The target is a UBX domain-containing protein from Methanomicrobia.

Target sequence: MGLSDQNLKESKNYRIMIDSEGIGHIRILRRINLRTLMEIFKDLYMELKKNPEKSPHMRIYVSPSIYEEMSDNMKYFHEFAVSCMDGTFELIIIS

Starting antibody Fv, with heavy (HC) and light (LC) chains each numbered sequentially: VH: QVQLQESGAELMKPGASVKLSCKTSGYSFLSYSIEWLKQRPGHGLEWVGEIDPLKGTTKYNEKFKGRATFTADTSSNMAYMQLSSLTTEDSAIYYCARNLGLSGPLFGYWGQGTSVTVSS VL: DIVMTQSPSSLSVSAGEKVTLSCKSSQSLFNEKFQKNALAWYQQKPGQAPKLLIYGASKRFSGVPDRFTGSGSGTDFTLTISSVQAEDLAVYYCQNYYSTPATFGAGTKLELK

The predicted pose of the binder on its target:
């Protein structure tokens, strides 16, 4: 049995959920600073780790324009997540 | 399932140019750099360089700079490497690979390789 | 360029035995920004492309069996296969991704007796 349908945390700038398969999703809707991005990543990661039967799996979605606007912060974050997260991390750049 | 499908074997003459292709699927093409590698028997694996398909920026191993050119077509999720002024030393298997999202070149998913043979 | 030196060049072992492969770099691969070593291990079976096994010196890539363990830091790194199986016949490469150009060791060929 997977996790519940969703746990939403919303603001104007981002949306967080966990789907029925237990995959964590972060949708970046407007530019956020690195500190905020790290905080929402850590919070979602800790929530995913509560299920010891599954390796954490997380996806982040961002448009090309917002990615470019966040530029170095997004590259740092991506590298941090890939290097340091115990689990699967995917970056999805789409409009 | 991340997949990289490379073009077929090439038989070339010295002095010619070859263009190799890498068709990607199963992931967001813009999200990751495409790396290129060369493997010759007796010379191991060499990094040729990379392209960031979002920004179109490239990095080249100095050994290949001026002869290798990378391009990407985001509408078809295709990456390309053109290698000019071929010599017999360019006979090798060439791979495309997807970076894991790091600034350093780390090769997470690999194509099947393209054999290039340059004979005089 | 960072020189990667692997030993031994080849190794012949019986199925079920433990093997240890060595990789040394000419300079430290420790990335202070991320507190991780920028060292990867690849497996290449005959007629196939290489496959990523380990990165960050010790982190297994997705789908890699837990009999493969990476360890070491700085300039000295080890790949351990705790119980060699027939499908592990391959050449194993270590690779620096600390800086460009990426460089590989010459490989260690693993054979079963």
């Amino acid at each position: 049995m997977g996790l519940s349908d969703q746990n939403l945390k919303e603001s104007k700038n981002y949306r967080i959920m966990i789907d029925s398969e237990g995959i964590g999703h972060i949708r970046i809707l407007r530019r956020i600073n690195l500190r905020t991005l790290m905080e929402i990543f850590k919070d979602l990661y800790m929530e995913l780790k509560k299920n010891p039967e599954k390796s954490p799996h997380m996806r982040i979605y961002v448009s090309p324009s917002i990615y470019e606007e966040m530029s170095d912060n997004m590259k740092y974050f991506h590298e941090f997540a890939v290097s340091c997260m115990d689990g699967t991390f995917e970056l999805i750049i789409i409009s | 399932q991340v997949q990289l499908q490379e073009s077929g074997a090439e038989l070339m003459k010295p002095g010619a140019s070859v263009k190799l292709s890498c068709k990607t699927s199963g992931y967001s093409f813009l999200s990751y750099s495409i790396e290129w590698l060369k493997q010759r028997p007796g010379h191991g694996l060499e990094w040729v360089g990379e392209i960031d398909p979002l920004k179109g920026t490239t990095k080249y191993n100095e050994k290949f700079k001026g002869r290798a050119t990378f391009t990407a077509d985001t509408s078809s999720n295709m990456a390309y490497m053109q290698l000019s002024s071929l010599t017999t030393e360019d006979s090798a298997i060439y791979y495309c690979a997807r970076n894991l999202g790091l600034s350093g070149p780390l090769f997470g998913y690999w194509g099947q390789g393209t054999s290039v043979t340059v004979s005089s | 360029d960072i020189v990667m030196t692997q030993s031994p060049s080849s190794l012949s072992v019986s199925a079920g035995e433990k093997v240890t492969l060595s990789c040394k770099s000419s300079q430290s691969l420790f990335n202070e920004k991320f507190q991780k070593n920028a060292l990867a291990w690849y497996q290449q079976k005959p007629g196939q492309a290489p496959k990523l096994l380990i990165y960050g010196a010790s982190k297994r890539f997705s789908g890699v069996p837990d009999r493969f363990t990476g360890s070491g830091s700085g300039t000295d790194f080890t790949l351990t296969i705790s119980s060699v199986q027939a499908e592990d016949l391959a050449v194993y490469y270590c690779q620096n991704y600390y800086s460009t150009p990426a460089t590989f060791g010459a490989g260690t060929k693993l054979e079963l007796k």

Nothing here is measured in a lab: structures and outcomes alike are computed predictions.

Problem: What happens with proline in place of HC Leu100, in CDR-H3?

Solution: The variant scores far below the starting design, which remains the reference, the best design so far. Leucine rests against Val82 on a target helix, whereas the proline variant has no reliable pose. Proline may both shorten this hydrophobic contact and constrain the loop.

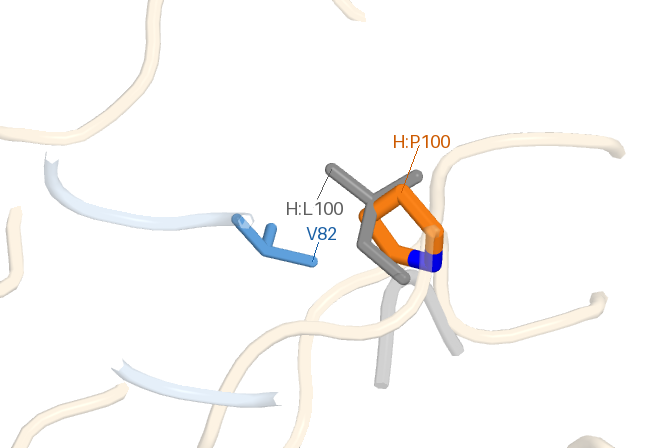
Proline in place of HC Leu100, overlaid on the earlier pose near target Val82, with the old side chain gray, the new orange and the target blue. Dashes in these pictures mark polar contacts in a single prediction; a bond that most other predictions lack is treated as absent in the text.

Problem: How does phenylalanine in place of HC Tyr32, in CDR-H1, fare?

Solution: The calculation strongly disfavors it. Tyrosine lies against target His78 and hydrogen-bonds to the backbone of target Leu91. Without its hydroxyl, the complex cannot be modelled with confidence, suggesting that the ring alone is insufficient.

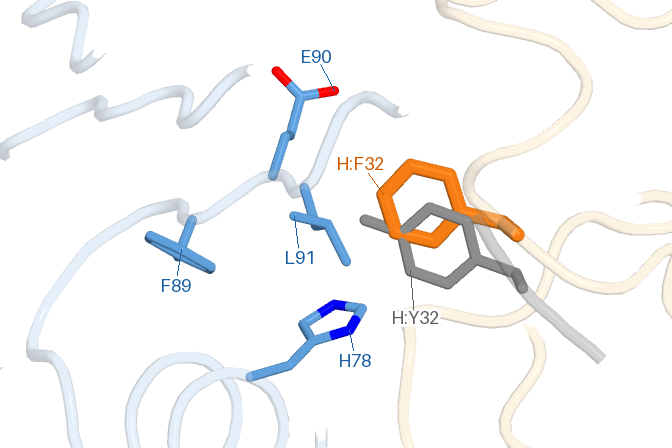
Phenylalanine in place of HC Tyr32, near target His78, Phe89, Glu90 and Leu91.

Problem: What does histidine in place of HC Leu30, also in CDR-H1, do?

Solution: It underperforms in silico. Leucine contacts Ile93 on a target strand, and the variant's placement is uncertain. A polar ring is plausibly a poorer neighbor for that hydrocarbon side chain.

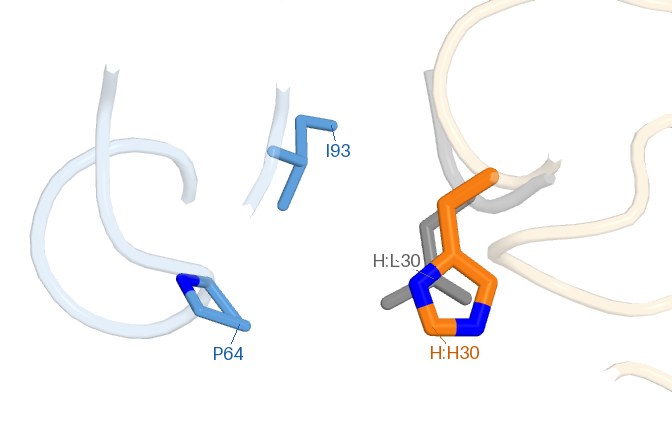
Histidine in place of HC Leu30, near target Pro64 and Ile93.

Problem: And arginine in place of HC Ser28, in the same loop?

Solution: Predicted affinity is much lower. Serine sits against target Ile92 and hydrogen-bonds to the backbone of target Ile93. No dependable pose emerges with arginine, which may be too large to sit so close to the strand.

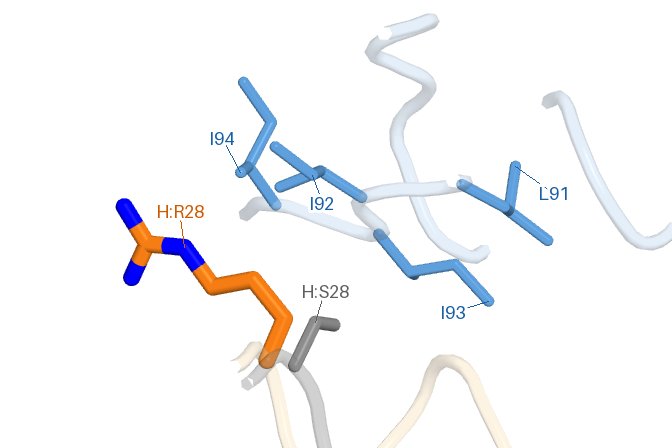
Arginine in place of HC Ser28, beside target Leu91 through Ile94.

Problem: What follows from tyrosine in place of HC Leu54, in CDR-H2?

Solution: This design scores far above the reference and replaces it. Leucine touches only target Tyr67. Tyrosine keeps that contact, reaches target Glu68 and Ile93, and hydrogen-bonds to Glu68 and the backbone of target Pro64. Elsewhere, HC Tyr32 gains a hydrogen bond to target His78. A broad ring with a polar tip seems to suit this partly hydrophobic, partly polar patch.

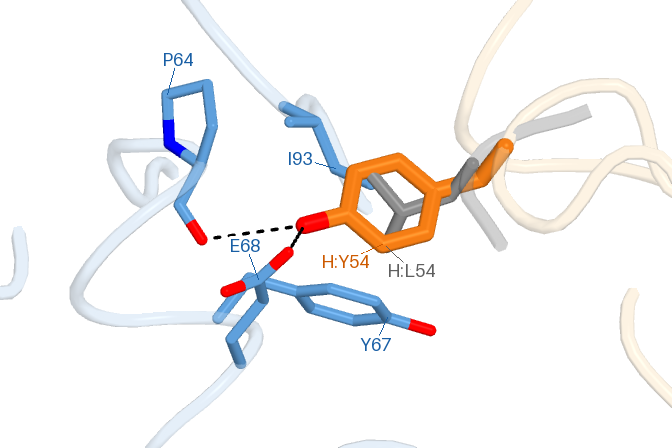
Tyrosine in place of HC Leu54, with target Pro64, Tyr67, Glu68 and Ile93.

Problem: With HC Tyr54 carried forward, what does arginine in place of the framework residue LC Tyr55 do?

Solution: The calculation disfavors it. Both side chains lie against target Val82 and hydrogen-bond to its backbone, so the local contacts do not explain the result. However, HC Leu100 and LC Lys59 lose their contacts with Val82, and HC Leu30 leaves target Ile93. The ring may help position the surrounding interface.

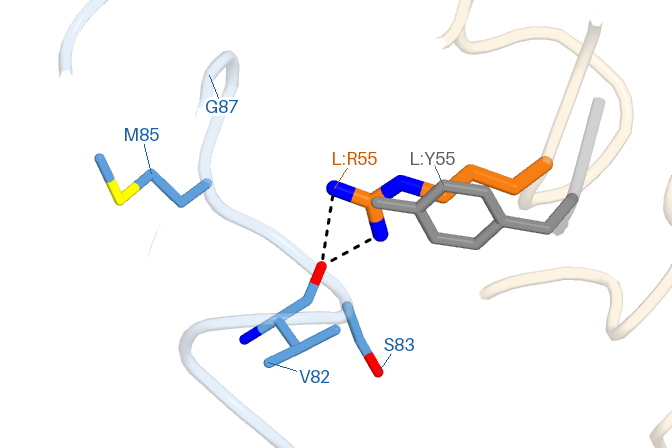
Arginine in place of LC Tyr55, near target Val82, Ser83, Met85 and Gly87.

Problem: How does phenylalanine in place of HC Leu102, in CDR-H3, compare?

Solution: It scores well below the reference. Leucine nestles against target Glu79 and Val82, while the variant cannot be placed reliably. Both residues are hydrophobic, so the difficulty may be shape, with a rigid ring fitting less readily than a branched chain.

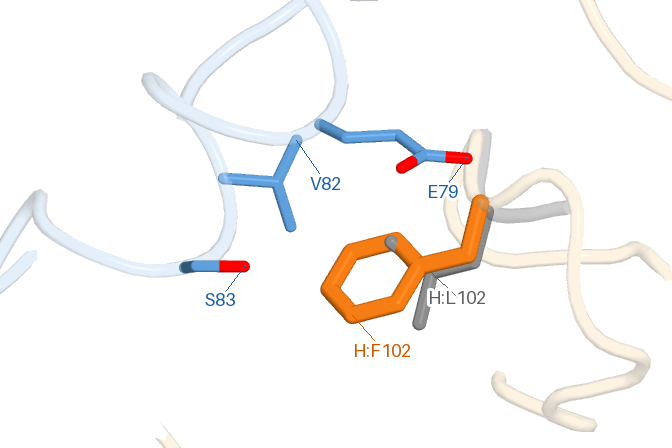
Phenylalanine in place of HC Leu102, near target Glu79, Val82 and Ser83.

Problem: What about glutamate in place of HC Leu30?

Solution: Predicted affinity falls sharply. Leucine's contact with target Ile93 gives way to an uncertain pose, as with histidine. Both results suggest a preference for a nonpolar residue, with a full negative charge the less welcome alternative.

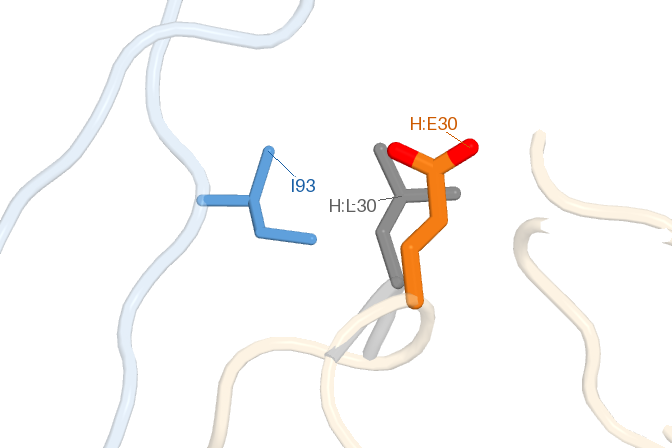
Glutamate in place of HC Leu30, beside target Ile93.

Problem: What is the effect of aspartate in place of HC Tyr32?

Solution: It underperforms badly in silico. Tyrosine now hydrogen-bonds to both target His78 and the target Leu91 backbone, while leaning on His78. The aspartate variant yields no trustworthy pose. Aspartate offers polarity without reach and phenylalanine a ring without polarity, so the site appears to need both.

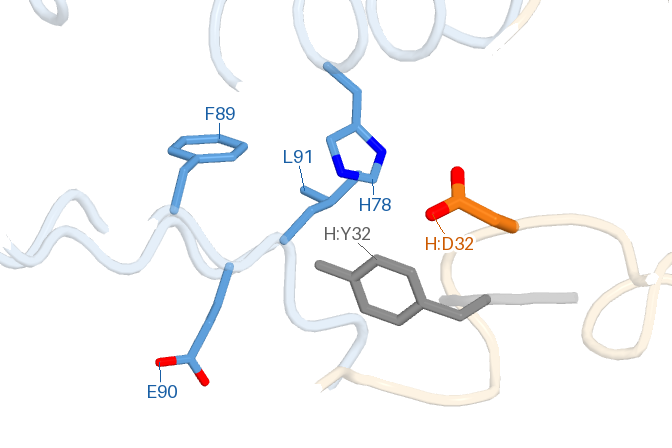
Aspartate in place of HC Tyr32, near target His78, Phe89, Glu90 and Leu91.

Problem: How does threonine in place of HC Ser28 fare?

Solution: The calculation strongly disfavors this change. Threonine touches target Ile93, but loses serine's hydrogen bond to that backbone and its contact with target Ile92. HC Leu30 also leaves Ile93, HC Ser31 loses its bond there, and HC Tyr32 loses its bond to target His78, although HC Lys55 now meets target Lys75. Taken with arginine, this suggests that even one extra methyl group unsettles CDR-H1.

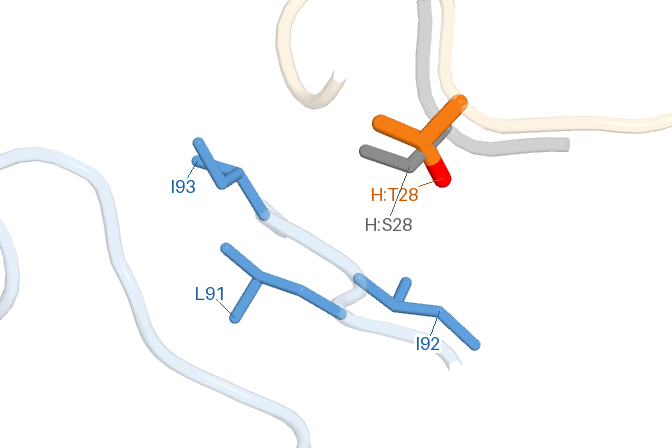
Threonine in place of HC Ser28, beside target Leu91, Ile92 and Ile93.

Problem: What happens with alanine in place of LC Lys33, in CDR-L1?

Solution: The variant scores far below the reference. Lysine lies against target Tyr76, and with alanine the pose becomes doubtful. Lysine's long hydrocarbon stem probably covers the aromatic residue in a way that a methyl group cannot.

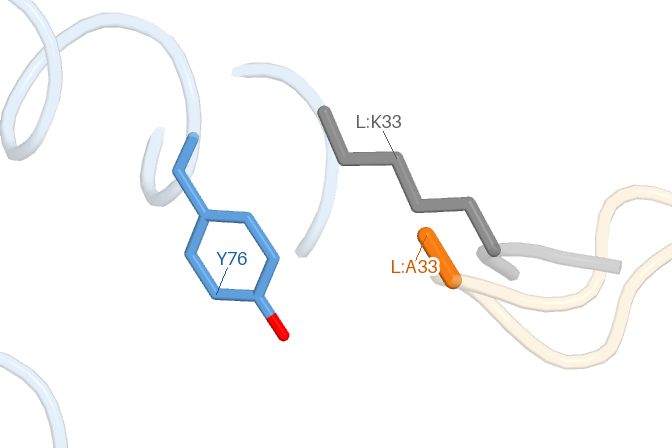
Alanine in place of LC Lys33, near target Tyr76.

Problem: What does leucine in place of HC Gly101, in CDR-H3, do?

Solution: It outperforms the reference in silico and is kept. Glycine only grazes target His78 and Glu79, whereas leucine settles against target Glu79 and Val82, contacts that HC Leu102 gives up. HC Arg98 gains a salt bridge to target Glu90, and HC Tyr32 and HC Tyr54 add packing against target Leu91 and Pro64, respectively. HC Leu30 loses target Ile93. The benefit may come from this wider rearrangement as well as the added hydrophobic surface.

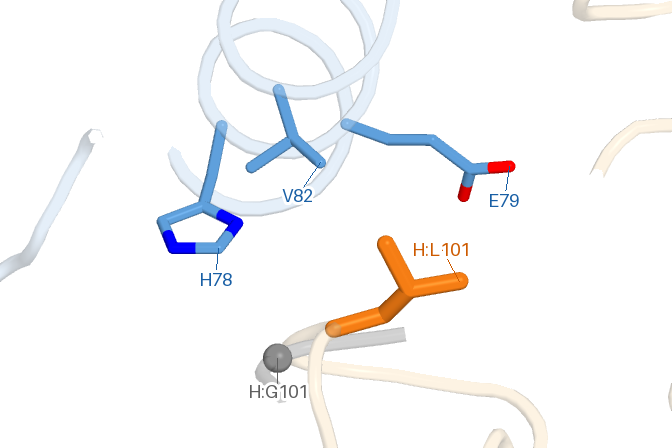
Leucine in place of HC Gly101, with target His78, Glu79 and Val82.

Problem: With HC Tyr54 and HC Leu101 in the reference, how does histidine in place of LC Lys36, in CDR-L1, compare?

Solution: Predicted affinity is lower. Lysine just brushes target Ser83, and histidine makes similarly faint contact with Ser83 and target Glu79. HC Ser103 even gains a hydrogen bond to Glu79, so the contacts do not explain the drop. Losing positive charge near that glutamate is one possibility.

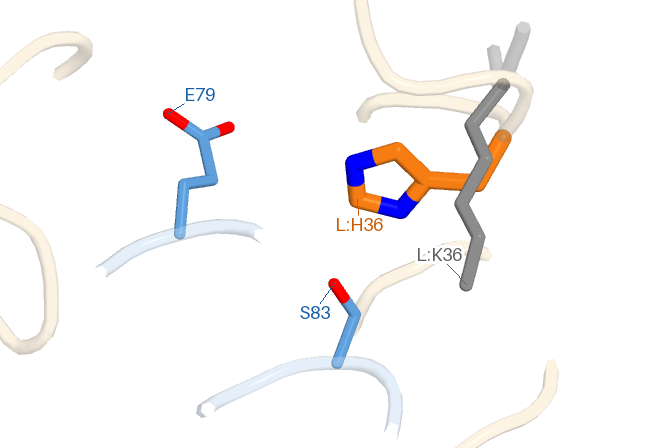
Histidine in place of LC Lys36, near target Glu79 and Ser83.

Problem: What follows from alanine in place of HC Ser31, in CDR-H1?

Solution: The calculation favors it, and it becomes the reference. Serine touches target Leu91 and hydrogen-bonds to the backbones of Leu91 and target Ile93. Alanine gives up those bonds but rests against both residues, and LC Lys36 moves against target Ser83. A small nonpolar group may suit these hydrophobic neighbors better than a hydroxyl, which must shed water to bond.

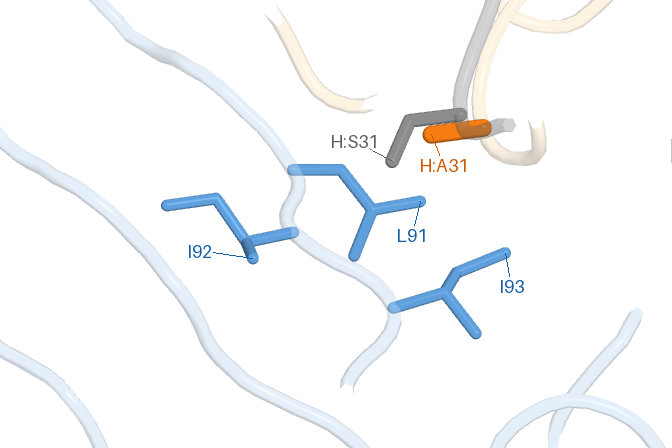
Alanine in place of HC Ser31, beside target Leu91, Ile92 and Ile93.

Problem: Now that the reference also carries HC Ala31, what does phenylalanine in place of HC Tyr32 do?

Solution: It again scores far below the reference. Tyrosine both packs against and hydrogen-bonds to target His78 and Leu91, while the variant has no convincing pose. Seeing this in two backgrounds strengthens the inference that the hydroxyl anchors the loop.

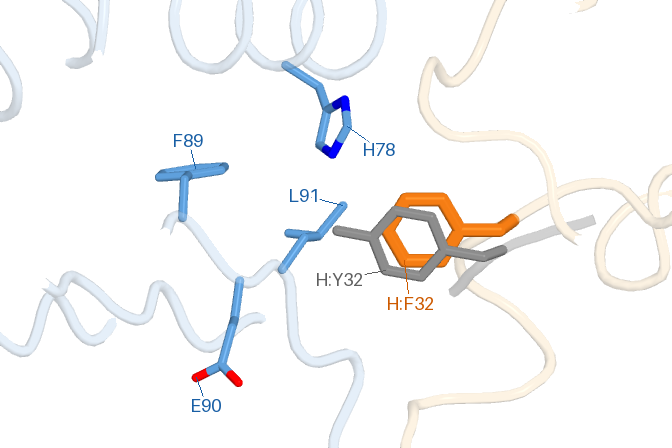
Phenylalanine in place of HC Tyr32, with target His78, Phe89, Glu90 and Leu91.

Problem: What is the effect of alanine in place of HC Leu102?

Solution: It underperforms in silico, so leucine stays. In this reference, leucine lies among target Met74, Lys75, His78 and Leu91. Alanine reaches only Lys75, and LC Lys36 loses its packing against target Ser83. Alanine seems too small and phenylalanine too bulky, although phenylalanine was tried with the loop arranged differently.

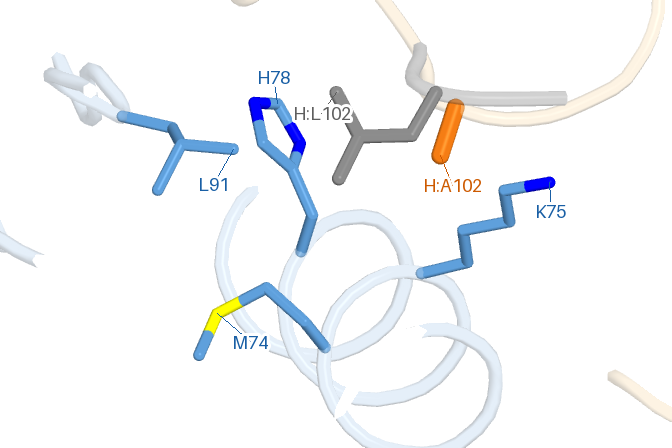
Alanine in place of HC Leu102, near target Met74, Lys75, His78 and Leu91.

The best design overall has tyrosine in place of HC Leu54, leucine in place of HC Gly101 and alanine in place of HC Ser31. It scores far above the starting design, and its interface is predicted with confidence.

Final sequence: VH: QVQLQESGAELMKPGASVKLSCKTSGYSFLAYSIEWLKQRPGHGLEWVGEIDPYKGTTKYNEKFKGRATFTADTSSNMAYMQLSSLTTEDSAIYYCARNLLLSGPLFGYWGQGTSVTVSS VL: DIVMTQSPSSLSVSAGEKVTLSCKSSQSLFNEKFQKNALAWYQQKPGQAPKLLIYGASKRFSGVPDRFTGSGSGTDFTLTISSVQAEDLAVYYCQNYYSTPATFGAGTKLELK

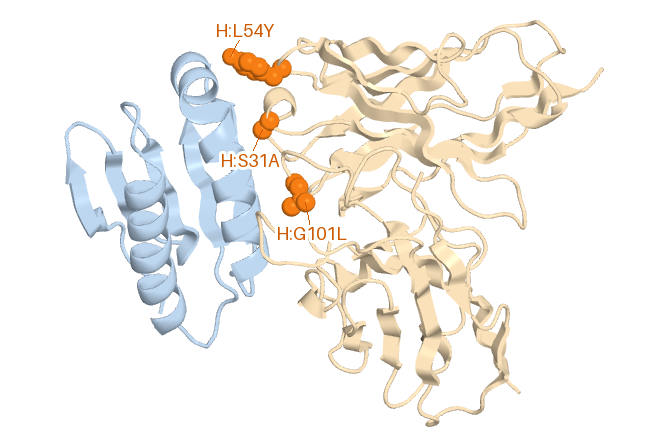
The whole final complex, with the target pale blue, the binder pale orange and the changed side chains as orange spheres.

Along the target strand from Leu91 to Ile93, the predictions favor small residues: serine at HC 28 for its backbone hydrogen bond, and alanine at HC 31 for nonpolar contact. They favor tyrosine at HC 32, bridging target His78 and Leu91, and at HC 54, spanning target Pro64, Tyr67, Glu68 and Ile93.

On the target's helical face, they favor leucines at HC 100, 101 and 102, which together cover the surface from Met74 to Val82. Tyrosine is preferred at LC 55 beside target Val82, and lysine at LC 33 against target Tyr76. LC Lys36 and HC Arg98 form modelled salt bridges to target Glu79 and Glu90, respectively, though the arginine is never varied.

The calculations argue against enlarging HC Ser28, removing the ring or hydroxyl of HC Tyr32, putting proline at HC 100, making HC Leu102 much smaller or aromatic, and replacing either CDR-L1 lysine with a shorter residue. Polar replacements for HC Leu30 are also disfavored, though only in designs where it still touches target Ile93.